# Fitting a nanobody to a DUF3783 protein

A tryptophan sits on a loop of our target, beside a helix rich in charged residues and near a beta strand. That is our site, and the target is a DUF3783 domain-containing protein from Thermococcaceae.

Here is the target: MGKILLIGFSREEYKELKQLLKHELVCVPEYCKDWTVGSIVERKNLEGRCDWHLRKFIIMHNLTNEEIKNVIKLVKPRFKDVIFATTTPTSLTWRLEDLLQELIREDEYFKRRRFAKGPFLDIKF

And here is our starting binder, a 120-residue nanobody: EVQLVESGGRLVRTGGSLRLSCAASGLTFSGDPQSWFRQAPGKEREVVADIHLRRGSAWHADFVKGRFTISRDNAKNTVYLQMNSLKPEDTAVYYCARHSPFSDRGLEHWGQGTQVTVSS

Folding the sequences together gives this model.
Amino acid sequence: MGKILLIGFSREEYKELKQLLKHELVCVPEYCKDWTVGSIVERKNLEGRCDWHLRKFIIMHNLTNEEIKNVIKLVKPRFKDVIFATTTPTSLTWRLEDLLQELIREDEYFKRRRFAKGPFLDIKF
Amino acid sequence: EVQLVESGGRLVRTGGSLRLSCAASGLTFSGDPQSWFRQAPGKEREVVADIHLRRGSAWHADFVKGRFTISRDNAKNTVYLQMNSLKPEDTAVYYCARHSPFSDRGLEHWGQGTQVTVSS
Repeated sequence: MGKILLIGFSREEYKELKQLLKHELVCVPEYCKDWTVGSIVERKNLEGRCDWHLRKFIIMHNLTNEEIKNVIKLVKPRFKDVIFATTTPTSLTWRLEDLLQELIREDEYFKRRRFAKGPFLDIKF
Repeated sequence: EVQLVESGGRLVRTGGSLRLSCAASGLTFSGDPQSWFRQAPGKEREVVADIHLRRGSAWHADFVKGRFTISRDNAKNTVYLQMNSLKPEDTAVYYCARHSPFSDRGLEHWGQGTQVTVSS
């Protein structure tokens, strides 16, 4: 039941993830950009490459909290700047491209919070 | 850390209406989804409704569709559940939860719950 959607990974990176993770991995091809996330997670066989995006995304569907923590623990040391996310009832109804844009916005929001705690405190516009 | 406080649960008659509130405090992101769950005695917890706070996109479970409405007031950092046409089977403890889609920052924050009891 649980699936892990991959975007931004090369064929070799996909092979590495398959050896690392037990869950069903779905390499999401570019033609799915306009599909709803729900349609993507329900599709049995998708064909194509998933390296069409500059950012790396791992989107977890129907994993338990313990499984999610384990995926992050295994993947994060091996791949730089991966956006880890889970599906929600609302996000399953979104077009994939819209979800990816929201995930990028959230990632940048939290990077700014970390940046503000570093040596650039009090940076103002 | 996010803190969530539910309120508004009480005893109501069948066919009545009730509005639950979930006030959030602490550092939050308006893009984080927020949900209402319920748990009746001896049953598993189930999701009732979900809302994306920035976009306003809402989802309702089929068993409450047309009767319950989730909404938000971002200025008050509060999410509501309007419950109409209440039935005895809606009797449960209702929890709000905020779920960060960025799992490496935290997974779930839960409130203490508020009891809703629907009498015959």

Numbering runs sequentially along each chain, without an antibody scheme. Every structure and every effect on binding is a computed guess, presumably reasonable, but never measured.

## 1. Position 104

We begin by changing binder aspartate 104 to serine. This CDR3 aspartate rests against target Ile72 and forms a salt bridge with Lys76.

Per the model, binding falls far below that of the start, which we keep. The candidate has no reliable pose. Serine is short and neutral, so the lost charge pair is the likely cause.

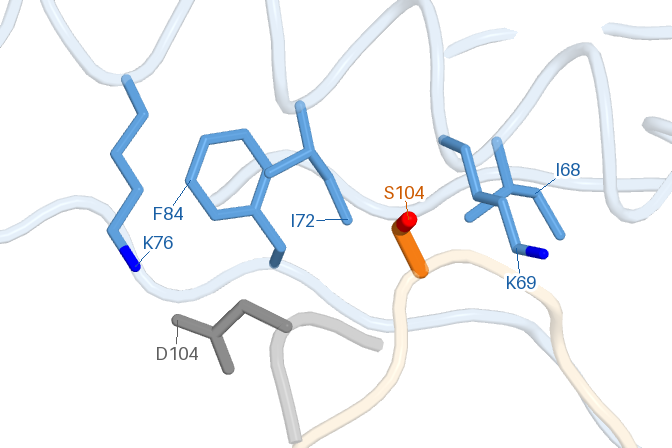
Aspartate 104 to serine, laid onto the earlier pose, with the old side chain gray, the new one orange, and target residues including Ile72 and Lys76 blue. In every panel, a dashed line is a polar contact in that particular model; the text counts only contacts that most of the models share.

## 2. Positions 52, 54 and 104

Now we change histidine 52 to tyrosine, arginine 54 to tyrosine and aspartate 104 to methionine. In CDR2, His52 touches the target's loop tryptophan, Trp94, and both His52 and Arg54 make polar contacts with target Glu102.

Compared with the start, this candidate shows a large predicted loss of affinity. Its placement is uncertain, perhaps because two salt bridges go at once.

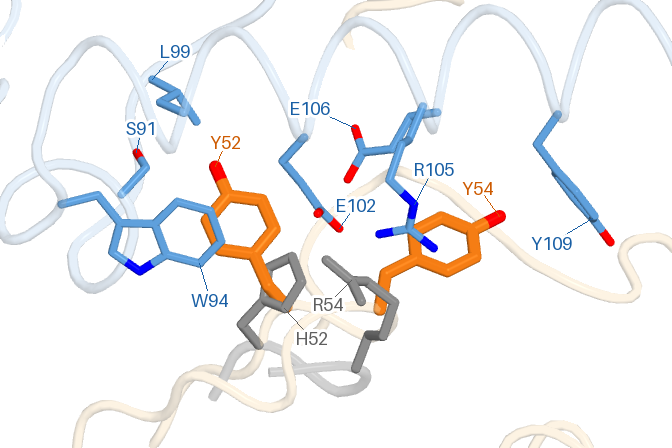
Histidine 52 to tyrosine and arginine 54 to tyrosine, with target Trp94, Glu102 and Arg105.

## 3. Position 102

Next is phenylalanine 102 to leucine, in CDR3. The ring lies against target Ile83, Leu103, Glu106 and Asp107.

This candidate should bind less tightly than the start. No dependable pose emerges; with the rest of the loop unchanged, leucine may fill the ring's space poorly.

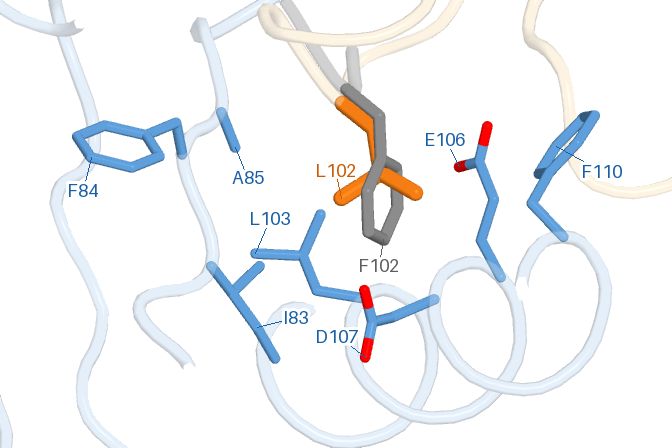
Phenylalanine 102 to leucine, with target Ile83, Leu103, Glu106 and Asp107.

## 4. Positions 29, 54 and 101

We change phenylalanine 29 to arginine, arginine 54 to glutamate and proline 101 to alanine. Phe29, in CDR1, touches target Glu106, Tyr109 and Phe110. Arg54 pairs with target Glu102, and Pro101 shares a backbone hydrogen bond with target Thr86.

One would expect much weaker binding than at the start. The model cannot settle on a pose. An acid facing target Glu102 could be repelled, though that mutation is not isolated here.

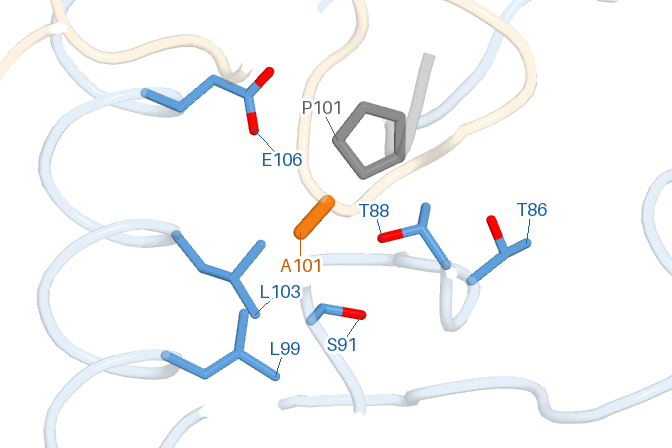
Proline 101 to alanine, with target Thr86, Leu103 and Glu106.

## 5. Positions 59, 99, 102 and 108

This candidate takes tryptophan 59 to isoleucine, histidine 99 to proline, phenylalanine 102 to lysine and glutamate 108 to histidine. On the target, Trp59 meets Pro89, His99 meets Thr88, Phe102 meets Ile83 and the charged helix, and Glu108 grazes Asn65.

According to the model, these mutations greatly decrease binding, so the start remains the best design so far. Without a trustworthy pose, we can only suspect that too much ring packing is lost.

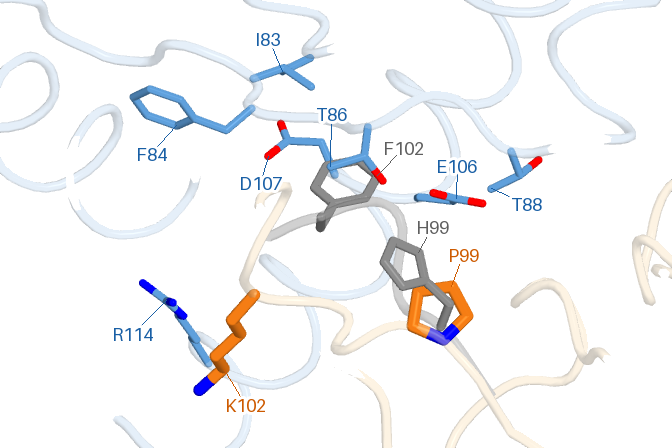
Phenylalanine 102 to lysine and histidine 99 to proline, laid onto the earlier pose, with target Ile83, Thr88 and Glu106.

## 6. Positions 29, 101 and 102

We change phenylalanine 29 to glutamate, proline 101 to leucine and phenylalanine 102 to leucine. All three old residues touch the target helix at Glu106.

The binder is predicted to hold on far more tightly than the start, and we carry all three mutations forward.

The pose shifts. Leu101 lies against target Trp94, Leu103 and Glu106, Leu102 meets target Glu106, Asp107 and Phe110, and Glu29 has no stable partner. Binder Arg55 gains a salt bridge with target Asp98, while binder Asp50 and His52 each lose a hydrogen bond.

Leu101 plausibly helps by covering hydrophobic surface, but we cannot divide the credit. Notice that Leu102 was unfavorable alone: a mutation that fails by itself can belong to a successful combination.

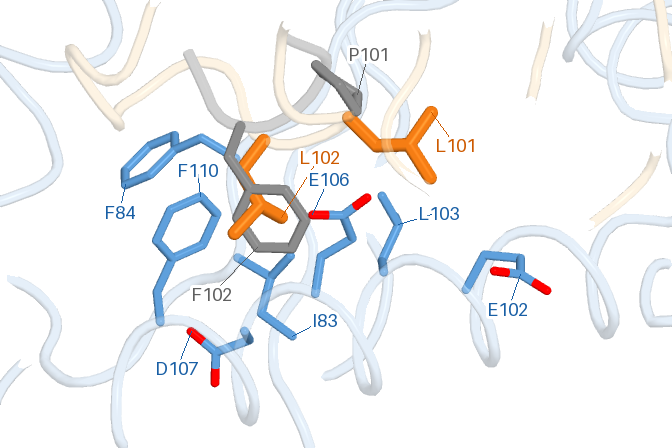
Phenylalanine 102 to leucine and proline 101 to leucine, with target Leu103, Glu106 and Phe110.

## 7. Positions 101, 105 and 107

Within CDR3, we change leucine 101 to glutamine, arginine 105 to glutamine and leucine 107 to tryptophan. Leu101 covers target Trp94 and Leu103. The other two touch target Phe110, and the arginine also pairs with target Asp107.

Modelled binding moves downward from the best design so far. Gln101 hydrogen-bonds to target Thr86 and Glu106, Gln105 stays against Phe110, and Trp107 finds no lasting contact. The new bonds apparently do not repay the lost packing and salt bridge.

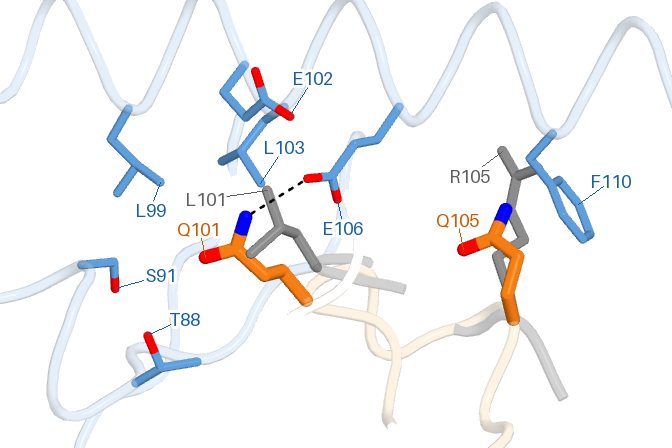
Leucine 101 to glutamine and arginine 105 to glutamine, with target Leu103, Glu106 and Phe110.

## 8. Position 59

Here we change only tryptophan 59 to lysine, replacing the CDR2 ring that rests on target Pro89.

Against the best design so far, the computed loss of affinity is large. The pose shifts, and the lysine merely brushes target Thr93 and Trp94. Aromatic faces stack well on proline, and a flexible, charged chain probably cannot substitute.

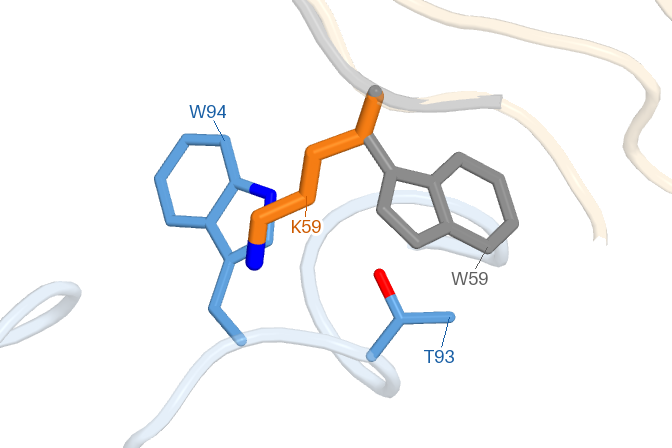
Tryptophan 59 to lysine, with the old binder laid onto the new pose, beside target Thr93 and Trp94.

## 9. Positions 30, 54, 101 and 103

We change serine 30 to arginine, arginine 54 to glycine, leucine 101 to isoleucine and serine 103 to aspartate. Ser30 grazes target Arg105, Arg54 pairs with target Glu102, and Leu101 covers target Trp94. Ser103 hydrogen-bonds to the target's strand backbone at Phe84, Ala85 and Thr86.

This candidate should bind far less tightly than the best design so far. It has no convincing pose. Among several possible causes, aspartate cannot donate a hydrogen bond as serine's hydroxyl does.

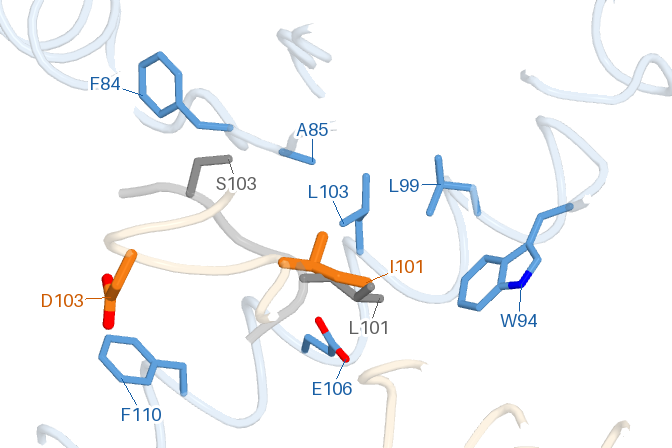
Leucine 101 to isoleucine and serine 103 to aspartate, with target Phe84, Ala85 and Trp94.

## 10. Position 30

Now take serine 30 to glycine, at a CDR1 position that only skims target Arg105.

One would expect tighter binding than with the best design so far, and we keep the glycine. It lightly touches target Tyr109, while binder Arg54 loses its packing against target Glu102. These contacts do not explain the gain.

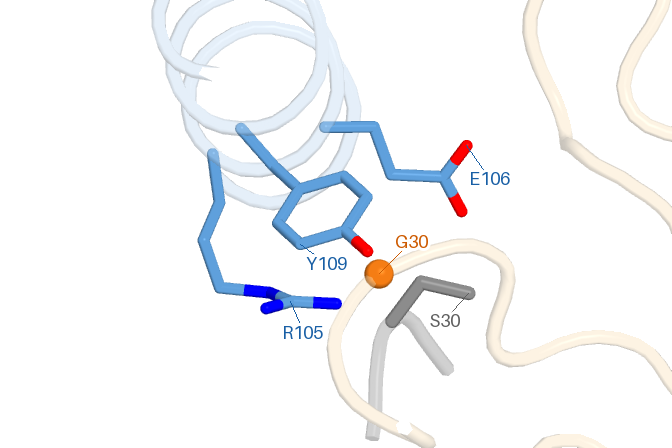
Serine 30 to glycine, with target Arg105, Glu106 and Tyr109.

## 11. Position 32

Nearby, we change aspartate 32 to asparagine. The aspartate forms a salt bridge with target Arg105 and sits close to target Glu102 and Glu106.

According to the model, the mutation increases binding, so it stays. Asn32 just brushes Glu106. It keeps aspartate's shape without the charge, which suggests that relieving repulsion is worth more here than the salt bridge.

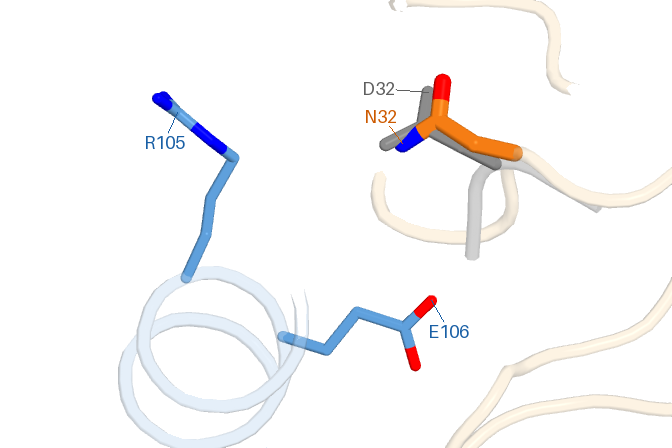
Aspartate 32 to asparagine, with target Arg105 and Glu106.

## 12. Positions 50, 55 and 104

We change aspartate 50 to tryptophan, arginine 55 to tyrosine and aspartate 104 to isoleucine. Asp50 hydrogen-bonds to target Thr90, while Arg55 and Asp104 pair with target Asp98 and Lys76, respectively.

The binder is predicted to hold on much more loosely than the best design so far. Its position is unresolved. Replacing three charged residues with bulkier neutral ones likely sacrifices their polar partnerships.

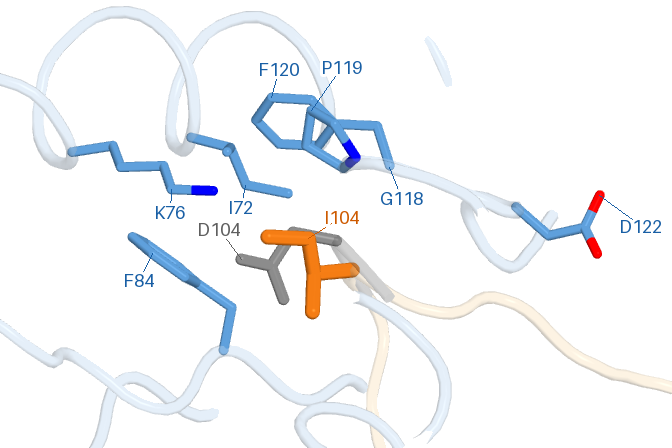
Aspartate 104 to isoleucine, with target Ile72, Lys76 and Phe84.

## 13. Positions 31, 52, 58 and 104

This candidate takes glycine 31 to leucine, histidine 52 to asparagine, alanine 58 to isoleucine and aspartate 104 to glutamate. Gly31 grazes target Phe110, and Ala58 grazes target Thr90. His52 touches target Trp94 and Glu102, and Asp104 pairs with target Lys76.

Per the model, binding moves upward from the best design so far, and all four mutations go forward.

Glu104 keeps the salt bridge and now also packs against Lys76. Asn52 stays on Trp94, while Leu31 and Ile58 remain peripheral. Binder Asn32 gains a hydrogen bond to target Glu106, although contacts with the target's C-terminal end disappear. Glutamate's longer reach may contribute, but it is not tested alone.

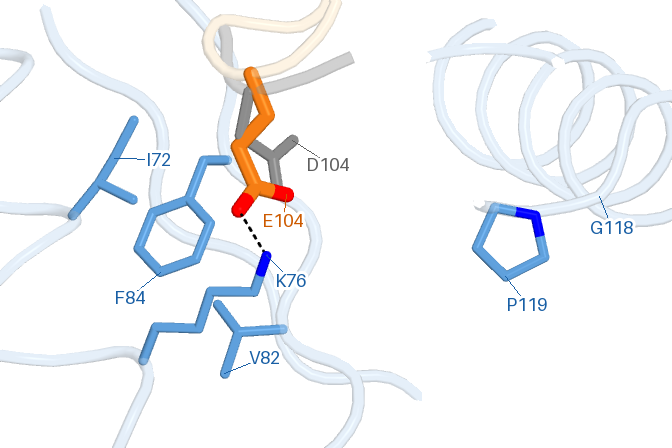
Aspartate 104 to glutamate, with target Ile72, Lys76 and Phe84.

## 14. Positions 54, 58 and 103

We change arginine 54 to glutamate, isoleucine 58 to tyrosine and serine 103 to phenylalanine. Arg54 pairs with target Glu102, Ile58 skims target Thr90, and Ser103 bonds to the target strand.

Compared with the best design so far, predicted affinity drops steeply, and no clear pose appears. Charge reversal beside Glu102 and crowding against the strand are both plausible causes.

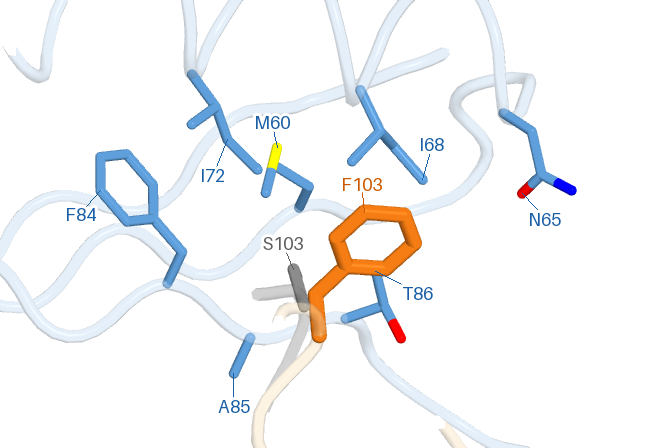
Serine 103 to phenylalanine, with target Phe84, Ala85 and Thr86.

## 15. Positions 30, 58, 59 and 104

We change glycine 30 to leucine, isoleucine 58 to tyrosine, tryptophan 59 to methionine and glutamate 104 to phenylalanine. The first two make only glancing contacts, Trp59 rests on target Pro89, and Glu104 pairs with target Lys76.

This candidate should bind far less tightly than the best design so far. Leu30 meets target Glu106 and Tyr109, Tyr58 has no consistent contact, and Met59 moves to target Thr93. Phe104 touches target Ile72 and Phe84 but cannot form a salt bridge. Losing the Pro89 and Lys76 contacts probably matters, as the earlier single mutations suggest.

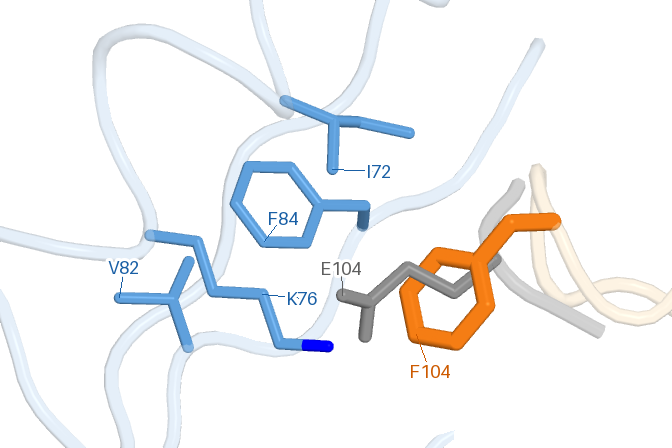
Glutamate 104 to phenylalanine, with target Ile72, Lys76 and Phe84.

## What this target wants

Candidate 13 is the best overall, with a confidently modelled interface and predicted binding far stronger than the start.

Here is its sequence: EVQLVESGGRLVRTGGSLRLSCAASGLTEGLNPQSWFRQAPGKEREVVADINLRRGSIWHADFVKGRFTISRDNAKNTVYLQMNSLKPEDTAVYYCARHSLLSERGLEHWGQGTQVTVSS

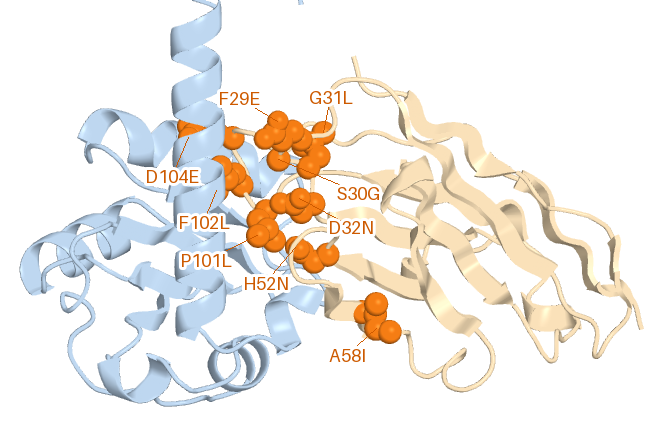
The whole final complex, with the target pale blue, the binder pale orange, and side chains that differ from the start as orange spheres.

The predictions most clearly favor an acid at binder position 104, facing target Lys76, and tryptophan at 59, against target Pro89. Single mutations also support neutral asparagine at 32, near the target's glutamates, and glycine at 30.

The remaining evidence comes from combined mutations, so it is less certain. In CDR3, the predictions favor leucines together at 101 and 102 against the target helix, and a small hydrogen-bonding serine at 103 along the strand. In CDR2, they favor arginines at 54 and 55 for target Glu102 and Asp98, and aspartate at 50 for target Thr90.

On the binder, they argue against removing the charge at 104, losing the ring at 59, placing an acid at 32 or 54, making 101 polar, or putting bulk or charge at 103.